Researcher: The target is a bacterial DUF5615 domain-containing protein, possibly just one domain of it: MKVYLDDDMDSNVLIGLLEKAGHKVVSPRAAGTRGQTDENHLRYAAEQGFVLLTANAVDFIELHQQWMSRRETHHGILIVYRENNPVQDMTLQEIAQAITRVERSGLGLENSYQNLNFWRGGGQA

The starting binder is a nanobody: QVQLQESGGGLVQAGGSLRLSCAASGSDISELQVGWYRQAPGKQREFVAISFLSRTEYAGSVKGRFTISRDNAKNTVYLQMNSLEPEDTAVYYCNVLTPIGNYWGQGTQVTVSA

Predicted complex (target, then binder):
Amino acid sequence: MKVYLDDDMDSNVLIGLLEKAGHKVVSPRAAGTRGQTDENHLRYAAEQGFVLLTANAVDFIELHQQWMSRRETHHGILIVYRENNPVQDMTLQEIAQAITRVERSGLGLENSYQNLNFWRGGGQA
Amino acid sequence: QVQLQESGGGLVQAGGSLRLSCAASGSDISELQVGWYRQAPGKQREFVAISFLSRTEYAGSVKGRFTISRDNAKNTVYLQMNSLEPEDTAVYYCNVLTPIGNYWGQGTQVTVSA
């Protein structure tokens, strides 16, 4: 999968795990988009053919709704939900594995957002 | 597939309260993402609230006044709306996000009179 990280997901460890799993990854540091708005991150991902990975659910759900109403398109948004609890939150390895499971599932991500936590244990009904 | 049936809408005076309900069938919502959205006439559908496991999130315009909750035993989602304002007038939609798609209710009208 081609994955663009927003600023909150920009981790060298996560990048390495995603690349080892066979994903193509772009960080804001590599793209020159560091510190830009959430909309600029989504626009970069959309223009370059990337799925956006974020931990900022509210802002990207709102942005997604705005884009759909304006008939703008993107290649998908994957959202990691965190409770700031290392026991309950997905590890970076679990995030990378969940992304691979989404890809293997054949789920279409075009113009949609998905809760990545559903895929922590192989997806939920 | 998930089927959603909303209820609890109606006419209320400004400053009043309403409680919306959304009964889900066809899937257990306990580990799913659930939410509420609204659409005023001539406006875009907007996010109101979401719940996933122990996490809740709110739009800035409703934070502190609205509370999303659920009763997993009844497979039901609630929206408690307090301190209602005329700007809260809209059709309110229940939403359930699953691994295979988004599911929406038919909407329930909320009208807040001055």
């Amino acid at each position: 999968m081609k994955v663009y990280l927003d600023d909150d997901m920009d981790s060298n460890v996560l990048i390495g795990l995603l690349e080892k799993a066979g994903h193509k990854v772009v960080s804001p540091r590599a793209a020159g988009t560091r510190g830009q708005t959430d909309e600029n991150h989504l626009r970069y991902a959309a223009e370059q053919g990337f799925v956006l990975l974020t931990a900022n659910a509210v802002d990207f759900i709102e942005l997604h709704q705005q884009w759909m109403s304006r008939r703008e398109t993107h290649h998908g948004i994957l959202i990691v939900y965190r409770e700031n609890n290392p026991v309950q939150d997905m590890t970076l390895q679990e995030i990378a594995q969940a992304i691979t499971r989404v890809e293997r599932s054949g789920l279409g991500l075009e113009n949609s957002y998905q809760n990545l936590n559903f895929w922590r244990g192989g997806g939920q009904a | 597939q998930v089927q959603l049936q909303e209820s609890g809408g109606g006419l209320v005076q400004a400053g009043g309260s309403l409680r919306l309900s959304c009964a889900a069938s066809g899937s257990d919502i306990s580990e799913l993402q659930v939410g509420w959205y609204r659409q005023a006439p001539g406006k875009q559908r907007e996010f109101v609230a979401i719940s996933f496991l122990s996490r809740t999130e709110y739009a800035g315009s409703v934070k502190g006044r609205f509370t999303i909750s659920r009763d997993n035993a009844k497979n039901t989602v609630y929206l408690q709306m307090n301190s209602l304002e005329p700007e809260d007038t809209a059709v309110y939609y229940c939403n359930v996000l699953t691994p295979i798609g988004n599911y929406w209710g038919q909407g329930t009208q909320v009208t807040v009179s001055a």

How does it sit?

Modeller: Every structure and outcome here is computed, not measured by experiment, and numbering runs sequentially along each chain. The nanobody's framework lies against a target helix, with F47 on V58 and E62, Y37 on I61 and Q65, and Q44 hydrogen-bonded to S69. Its CDR1 and CDR2 loops meet the region around the target's Y81, while CDR3 hydrogen-bonds through its backbone to Q114 and rests on Y113, F118 and W119.

Researcher: The first round pairs S54→Y in CDR2 with P99→I in CDR3. S54 hydrogen-bonds to the target's E83, while P99 lies against F118, W119 and Q124 and makes a backbone hydrogen bond to Q114. Does the pair improve complementarity?

Modeller: No, predicted binding worsens sharply, and no reliable pose emerges. Tyrosine may be too bulky to replace serine, or losing proline may loosen CDR3, but the effects cannot be separated. The starting design stays.

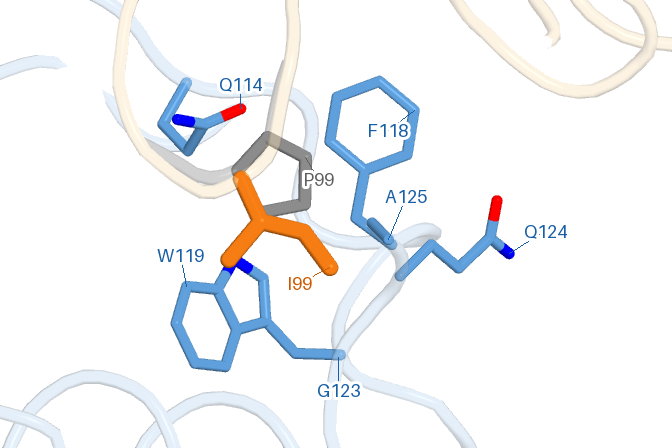
P99→I, laid onto the earlier pose near Q114, F118 and W119, with the old side chain gray, the new one orange and target residues blue. Each close-up shows one of several predicted models, with close polar atoms joined by dashes; the description keeps to bonds found in a majority of the models.

Researcher: L53 in CDR2 has no consistent contact with the target. Characterise the outcome of L53→G.

Modeller: Predicted binding is badly impaired, with the placement now uncertain, so we keep leucine. Contacts don't explain this, though glycine may make the loop too flexible in this sequence.

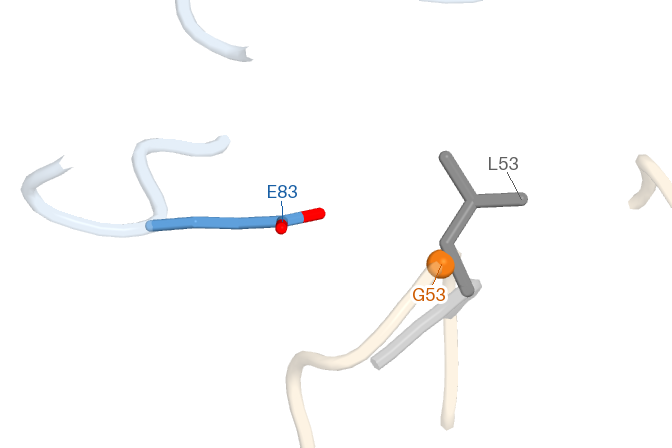
L53→G, with the target's E83.

Researcher: Next come L32→Y and F52→Y together. L32 in CDR1 grazes the target's F118, and F52 in CDR2 sits against Y81, N115, N117 and F118. Could these weaken the interaction?

Modeller: Yes, they are predicted to weaken it greatly, and the complex has no dependable pose. Position 32 gains a large ring and position 52 only a hydroxyl, so crowding at 32 is plausible but untested on its own. Neither is kept.

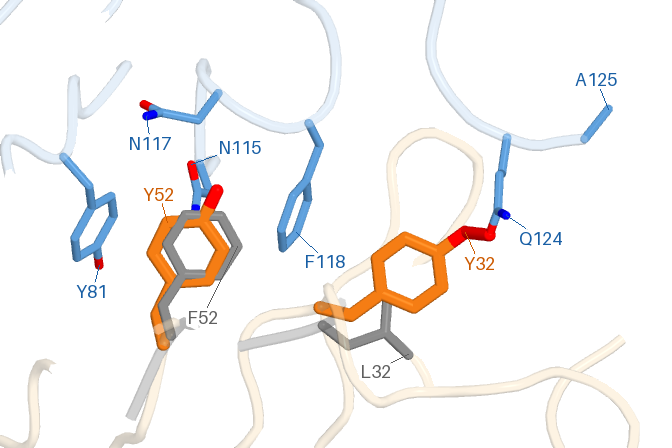
F52→Y and L32→Y, with the target's Y81, N115, N117 and F118.

Researcher: Now F52→Y, at that same patch, comes with E57→Y. E57, also in CDR2, touches the target's V58. How does that look for binding?

Modeller: Promising: predicted binding improves, making this the best design so far. Y52 keeps phenylalanine's contacts, while Y57 spreads across the target's A57, V58 and Y81. The binder's R55 leaves Y81 and gains a hydrogen bond to the backbone of E83. An aromatic ring probably suits that largely nonpolar surface better than a carboxylate, although this round cannot divide the credit.

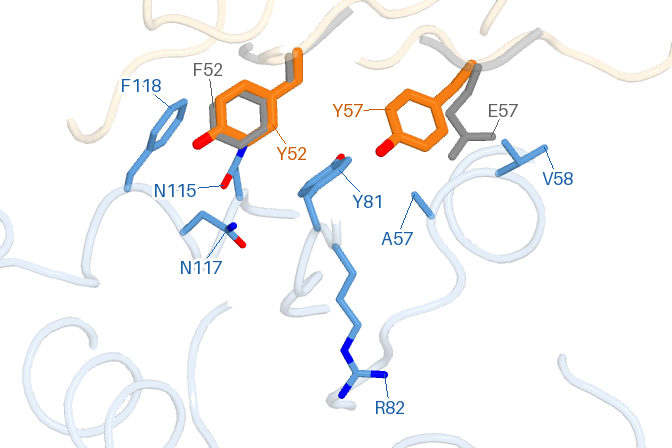
F52→Y and E57→Y, with the target's A57, V58, Y81, N115, N117 and F118.

Researcher: Take that Y57, lying across A57, V58 and Y81. Up, down, or flat: binding after Y57→L?

Modeller: Far down in the prediction, so tyrosine stays. Leucine still touches V58 and Y81 but misses A57, and the binder's R55 loses its bond to E83's backbone. Being hydrophobic seems insufficient here; tyrosine's reach and flat face probably matter.

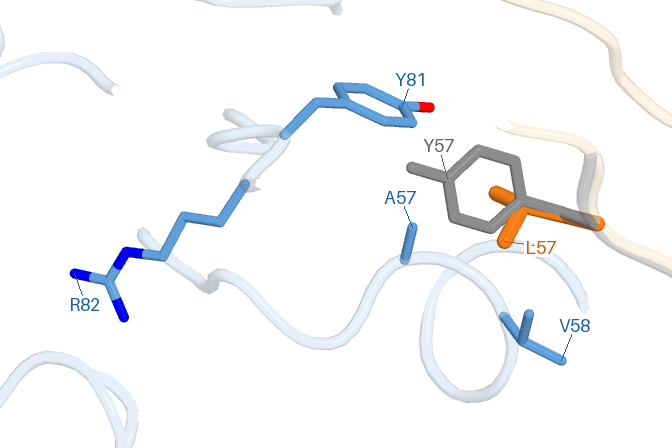
Y57→L, with the target's A57, V58 and Y81.

Researcher: Does Y57→H improve the fit against those same residues?

Modeller: No, computed binding worsens severely, without a trustworthy pose. Histidine is aromatic but smaller and more polar, so it may cover this surface poorly. Y57 remains.

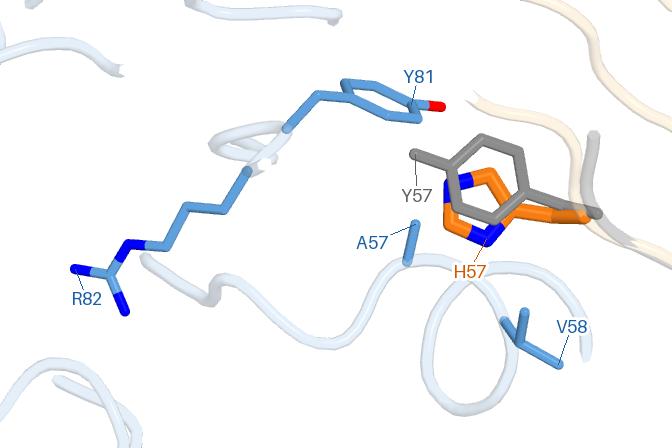
Y57→H, with the target's A57, V58 and Y81.

Researcher: The binder's Y52 rests on the target's Y81, N115, N117 and F118. How would you characterise Y52→M?

Modeller: Heavily impaired binding is predicted, and no convincing pose forms, so it is dropped. A flexible chain probably cannot replace a rigid ring among these aromatic and amide side chains.

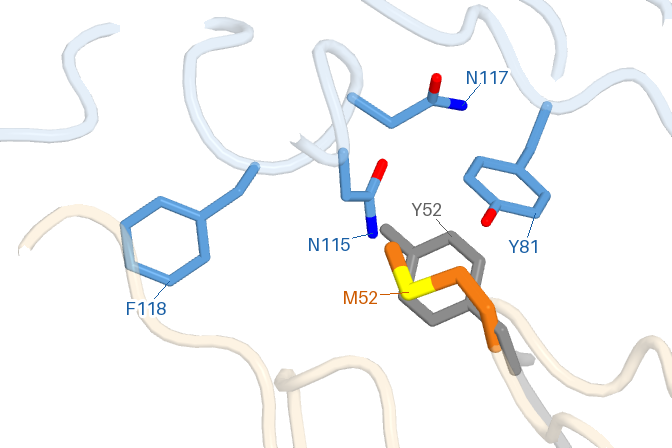
Y52→M, with the target's Y81, N115, N117 and F118.

Researcher: In the best design so far, L53 lies against the target's E83. Could L53→G weaken the interaction here?

Modeller: Unlikely; it is predicted to strengthen it, and glycine is carried forward. G53 only brushes E83, so added contact is not the explanation. Glycine may let CDR2 settle more comfortably, or spare the acid a greasy neighbour. The same substitution fared very badly before Y52 and Y57 were present, so its effect depends on the surrounding loop.

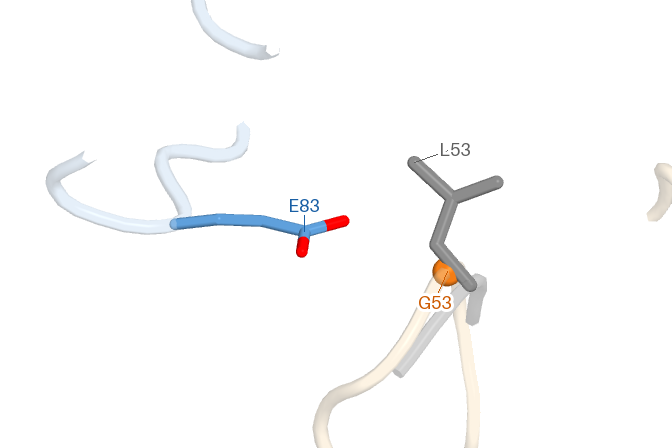
L53→G, with the target's E83.

Researcher: Q33 in CDR1 hydrogen-bonds to the target's Y81 and N115 and also leans on Y81. How does Q33→E look?

Modeller: Favorable: modelled binding improves, and this becomes the best design so far. E33 keeps those contacts and adds a hydrogen bond to Y113. Elsewhere, the binder's R45 bonds to Q65, I50 meets I61, and P99 regains its backbone bond to Q114. Glutamate has nearly glutamine's shape, but both its terminal oxygens accept hydrogen bonds, which probably suits a site lined with tyrosine hydroxyls and an asparagine amide.

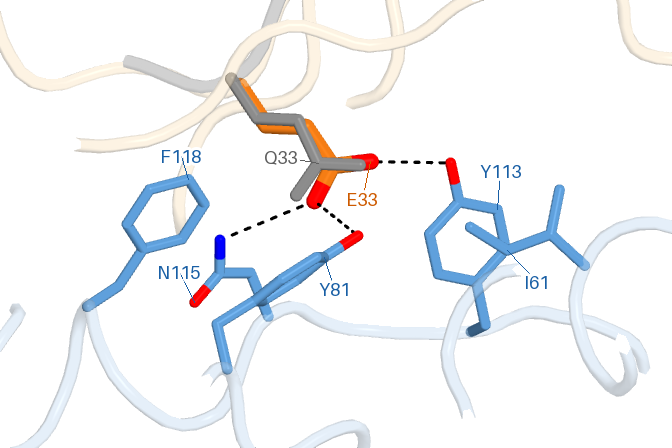
Q33→E, with the target's Y81, Y113 and N115.

Researcher: Y52 still sits on Y81, N115, N117 and F118. Is binding up, down, or flat after Y52→F?

Modeller: Essentially flat, as predicted here, so Y52 is retained. Phenylalanine makes the same contacts, suggesting that the ring matters and the hydroxyl adds little. That also points to E57→Y as the likelier source of the earlier paired gain.

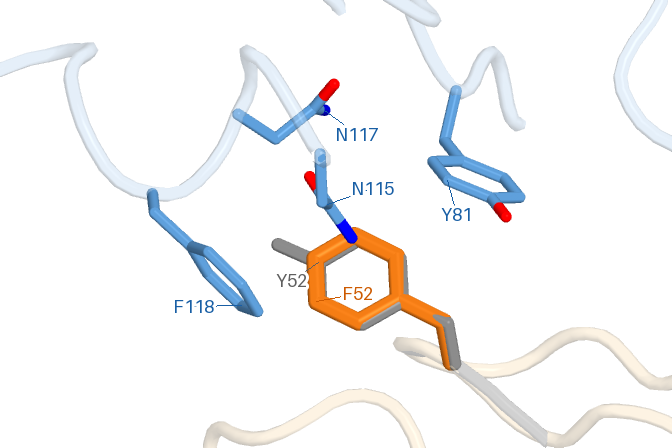
Y52→F, with the target's Y81, N115, N117 and F118.

Researcher: The binder's R55 lies against the target's E83 and hydrogen-bonds to its backbone. Does R55→K improve complementarity?

Modeller: No, predicted binding is about unchanged, and arginine stays. Lysine still lies against E83 and bonds to the backbone of R82 instead. Either long, positive side chain seems able to serve this loop.

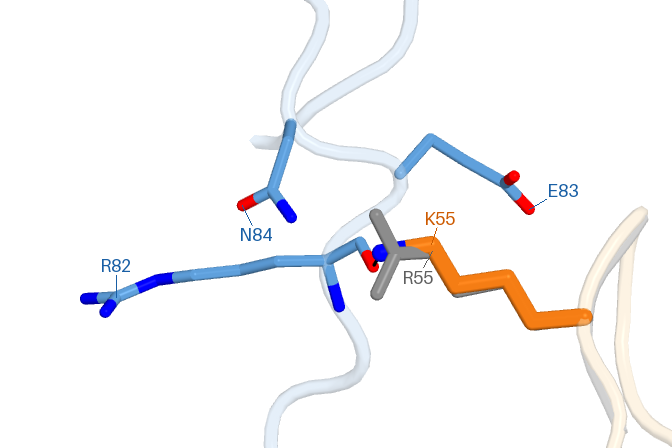
R55→K, with the target's R82, E83 and N84.

Researcher: The binder's L32 now rests on F118. Characterise the outcome of L32→M.

Modeller: Computed binding is much the same, and leucine is kept. Methionine only skims F118, the binder's R45 loses its bond to Q65, and P99 loses its bond to Q114 and its contact with W119. The contacts don't explain why this costs so little, but position 32 apparently tolerates a similarly sized nonpolar residue.

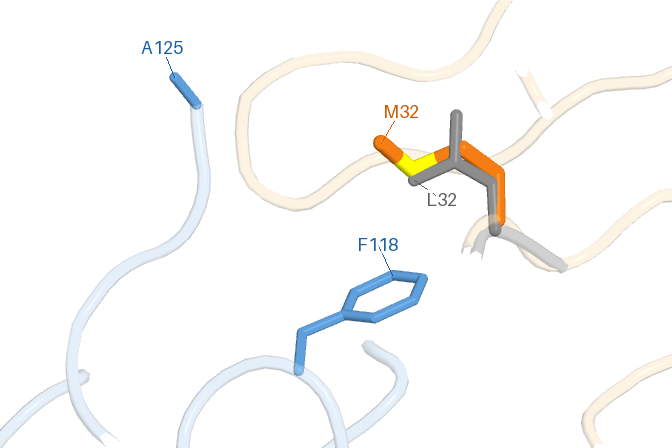
L32→M, with the target's F118 and A125.

Researcher: This round combines G53→R and Y57→M. G53 just grazes the target's E83, and Y57 covers V58 and Y81. Could the pair weaken binding?

Modeller: Yes, the prediction is weaker, so neither is adopted. R53 reaches E83 but also comes near the target's R120, a like charge. M57 keeps tyrosine's partners, yet the framework loses the contacts of Y37 with I61, R45 with Q65, and F47 with V58. Charge repulsion, the missing ring or both could be responsible.

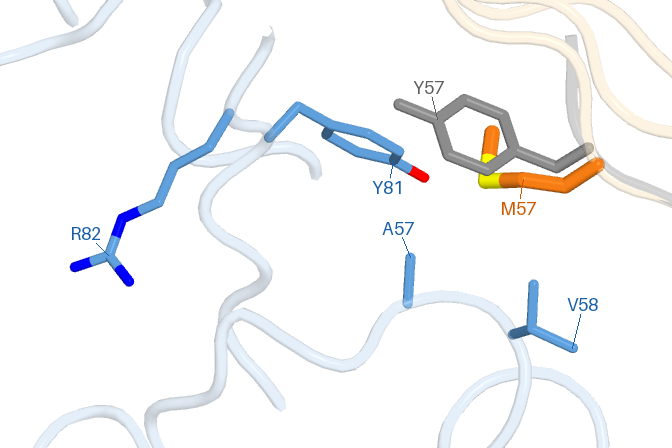
Y57→M, with the target's A57, V58 and Y81.

Researcher: E33 hydrogen-bonds to the target's Y81, Y113 and N115, and R55 to E83's backbone. How do E33→F and R55→E look together?

Modeller: Poor; predicted binding deteriorates drastically, leaving no credible pose, and both are discarded. Phenylalanine cannot make glutamate's hydrogen bonds, and E55 would put a negative charge near the target's E83. Either might account for the loss.

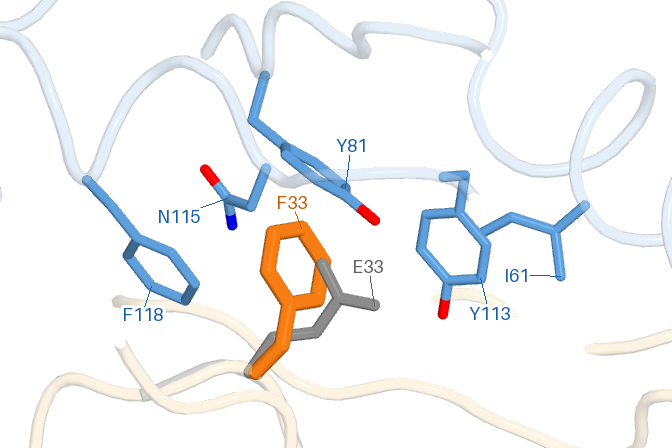
E33→F, laid onto the earlier pose near the target's Y81, Y113 and N115.

Researcher: E31 in CDR1 makes only glancing contact with the target's F118. Up, down, or flat after E31→D?

Modeller: Predicted binding is roughly flat, so E31 stays. Aspartate's contact with F118 is equally marginal, and shortening an acid at the rim probably changes little.

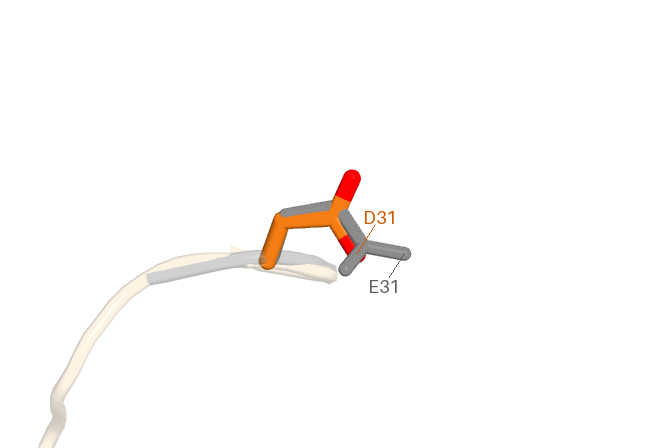
E31→D, with no target residue close enough to be drawn.

Researcher: R55 still lies along E83, bonded to its backbone. Does R55→W improve the fit?

Modeller: No, binding is predicted to worsen greatly, and arginine remains. Tryptophan touches Y81, R82, E83 and Q88, but arginine's hydrogen bond disappears. The binder's S54 also loses its backbone bond to E83, and F47 leaves I61. Wider contact apparently cannot make up for the lost charge and hydrogen bonding, and the bulky ring may shift the binder.

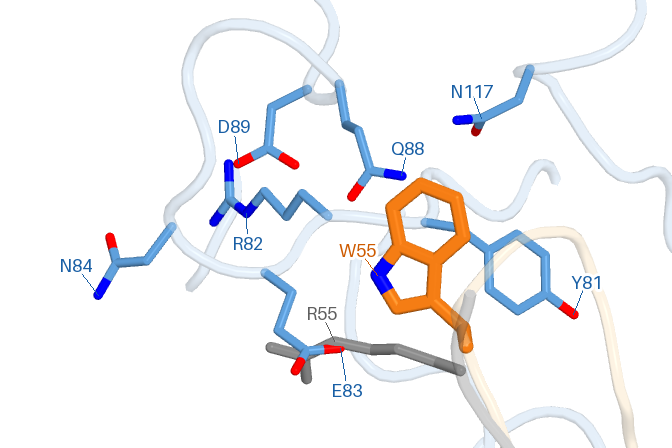
R55→W, with the target's Y81, R82, E83 and Q88.

Researcher: Which design is best overall?

Modeller: The one carrying Q33→E, F52→Y, L53→G and E57→Y. It has a confidently modelled interface and is predicted to bind far better than the start.

Its sequence is: QVQLQESGGGLVQAGGSLRLSCAASGSDISELEVGWYRQAPGKQREFVAISYGSRTYYAGSVKGRFTISRDNAKNTVYLQMNSLEPEDTAVYYCNVLTPIGNYWGQGTQVTVSA

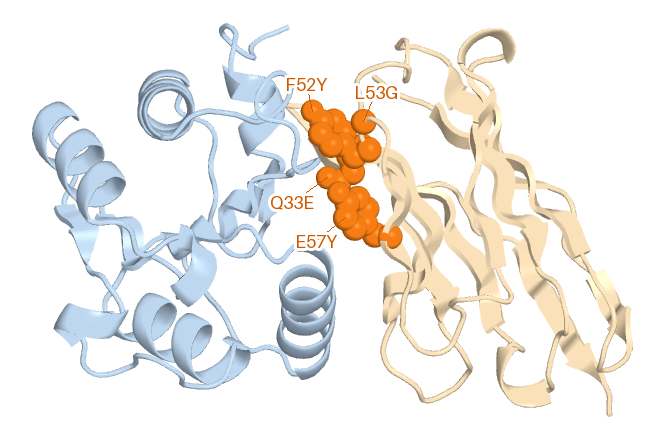
The final complex, with the target pale blue, the binder pale orange and side chains that differ from the start as orange spheres.

Researcher: What does this target want from a binder?

Modeller: The predictions favor glutamate at binder position 33, accepting hydrogen bonds from the target's Y81, Y113 and N115. They favor tyrosine or phenylalanine at 52, against Y81, N115, N117 and F118, and tyrosine at 57, over V58 and Y81. Position 55 suits arginine or lysine beside the loop carrying R82 and E83, and glycine helps at 53 once both CDR2 tyrosines are present.

Around these, the best model keeps the binder's S54 bonded to E83, Y37 and F47 on the target helix, and L97, T98 and P99 against Y113, Q114, F118 and W119. Positions 31 and 32 tolerate the conservative substitutions tried.

The predictions disfavor methionine at 52, leucine or histidine at 57, and tryptophan at 55. Tyrosine at 32 or 54, phenylalanine at 33, arginine at 53, glutamate at 55, methionine at 57 and isoleucine at 99 also call for caution, though each was tried only as part of a pair.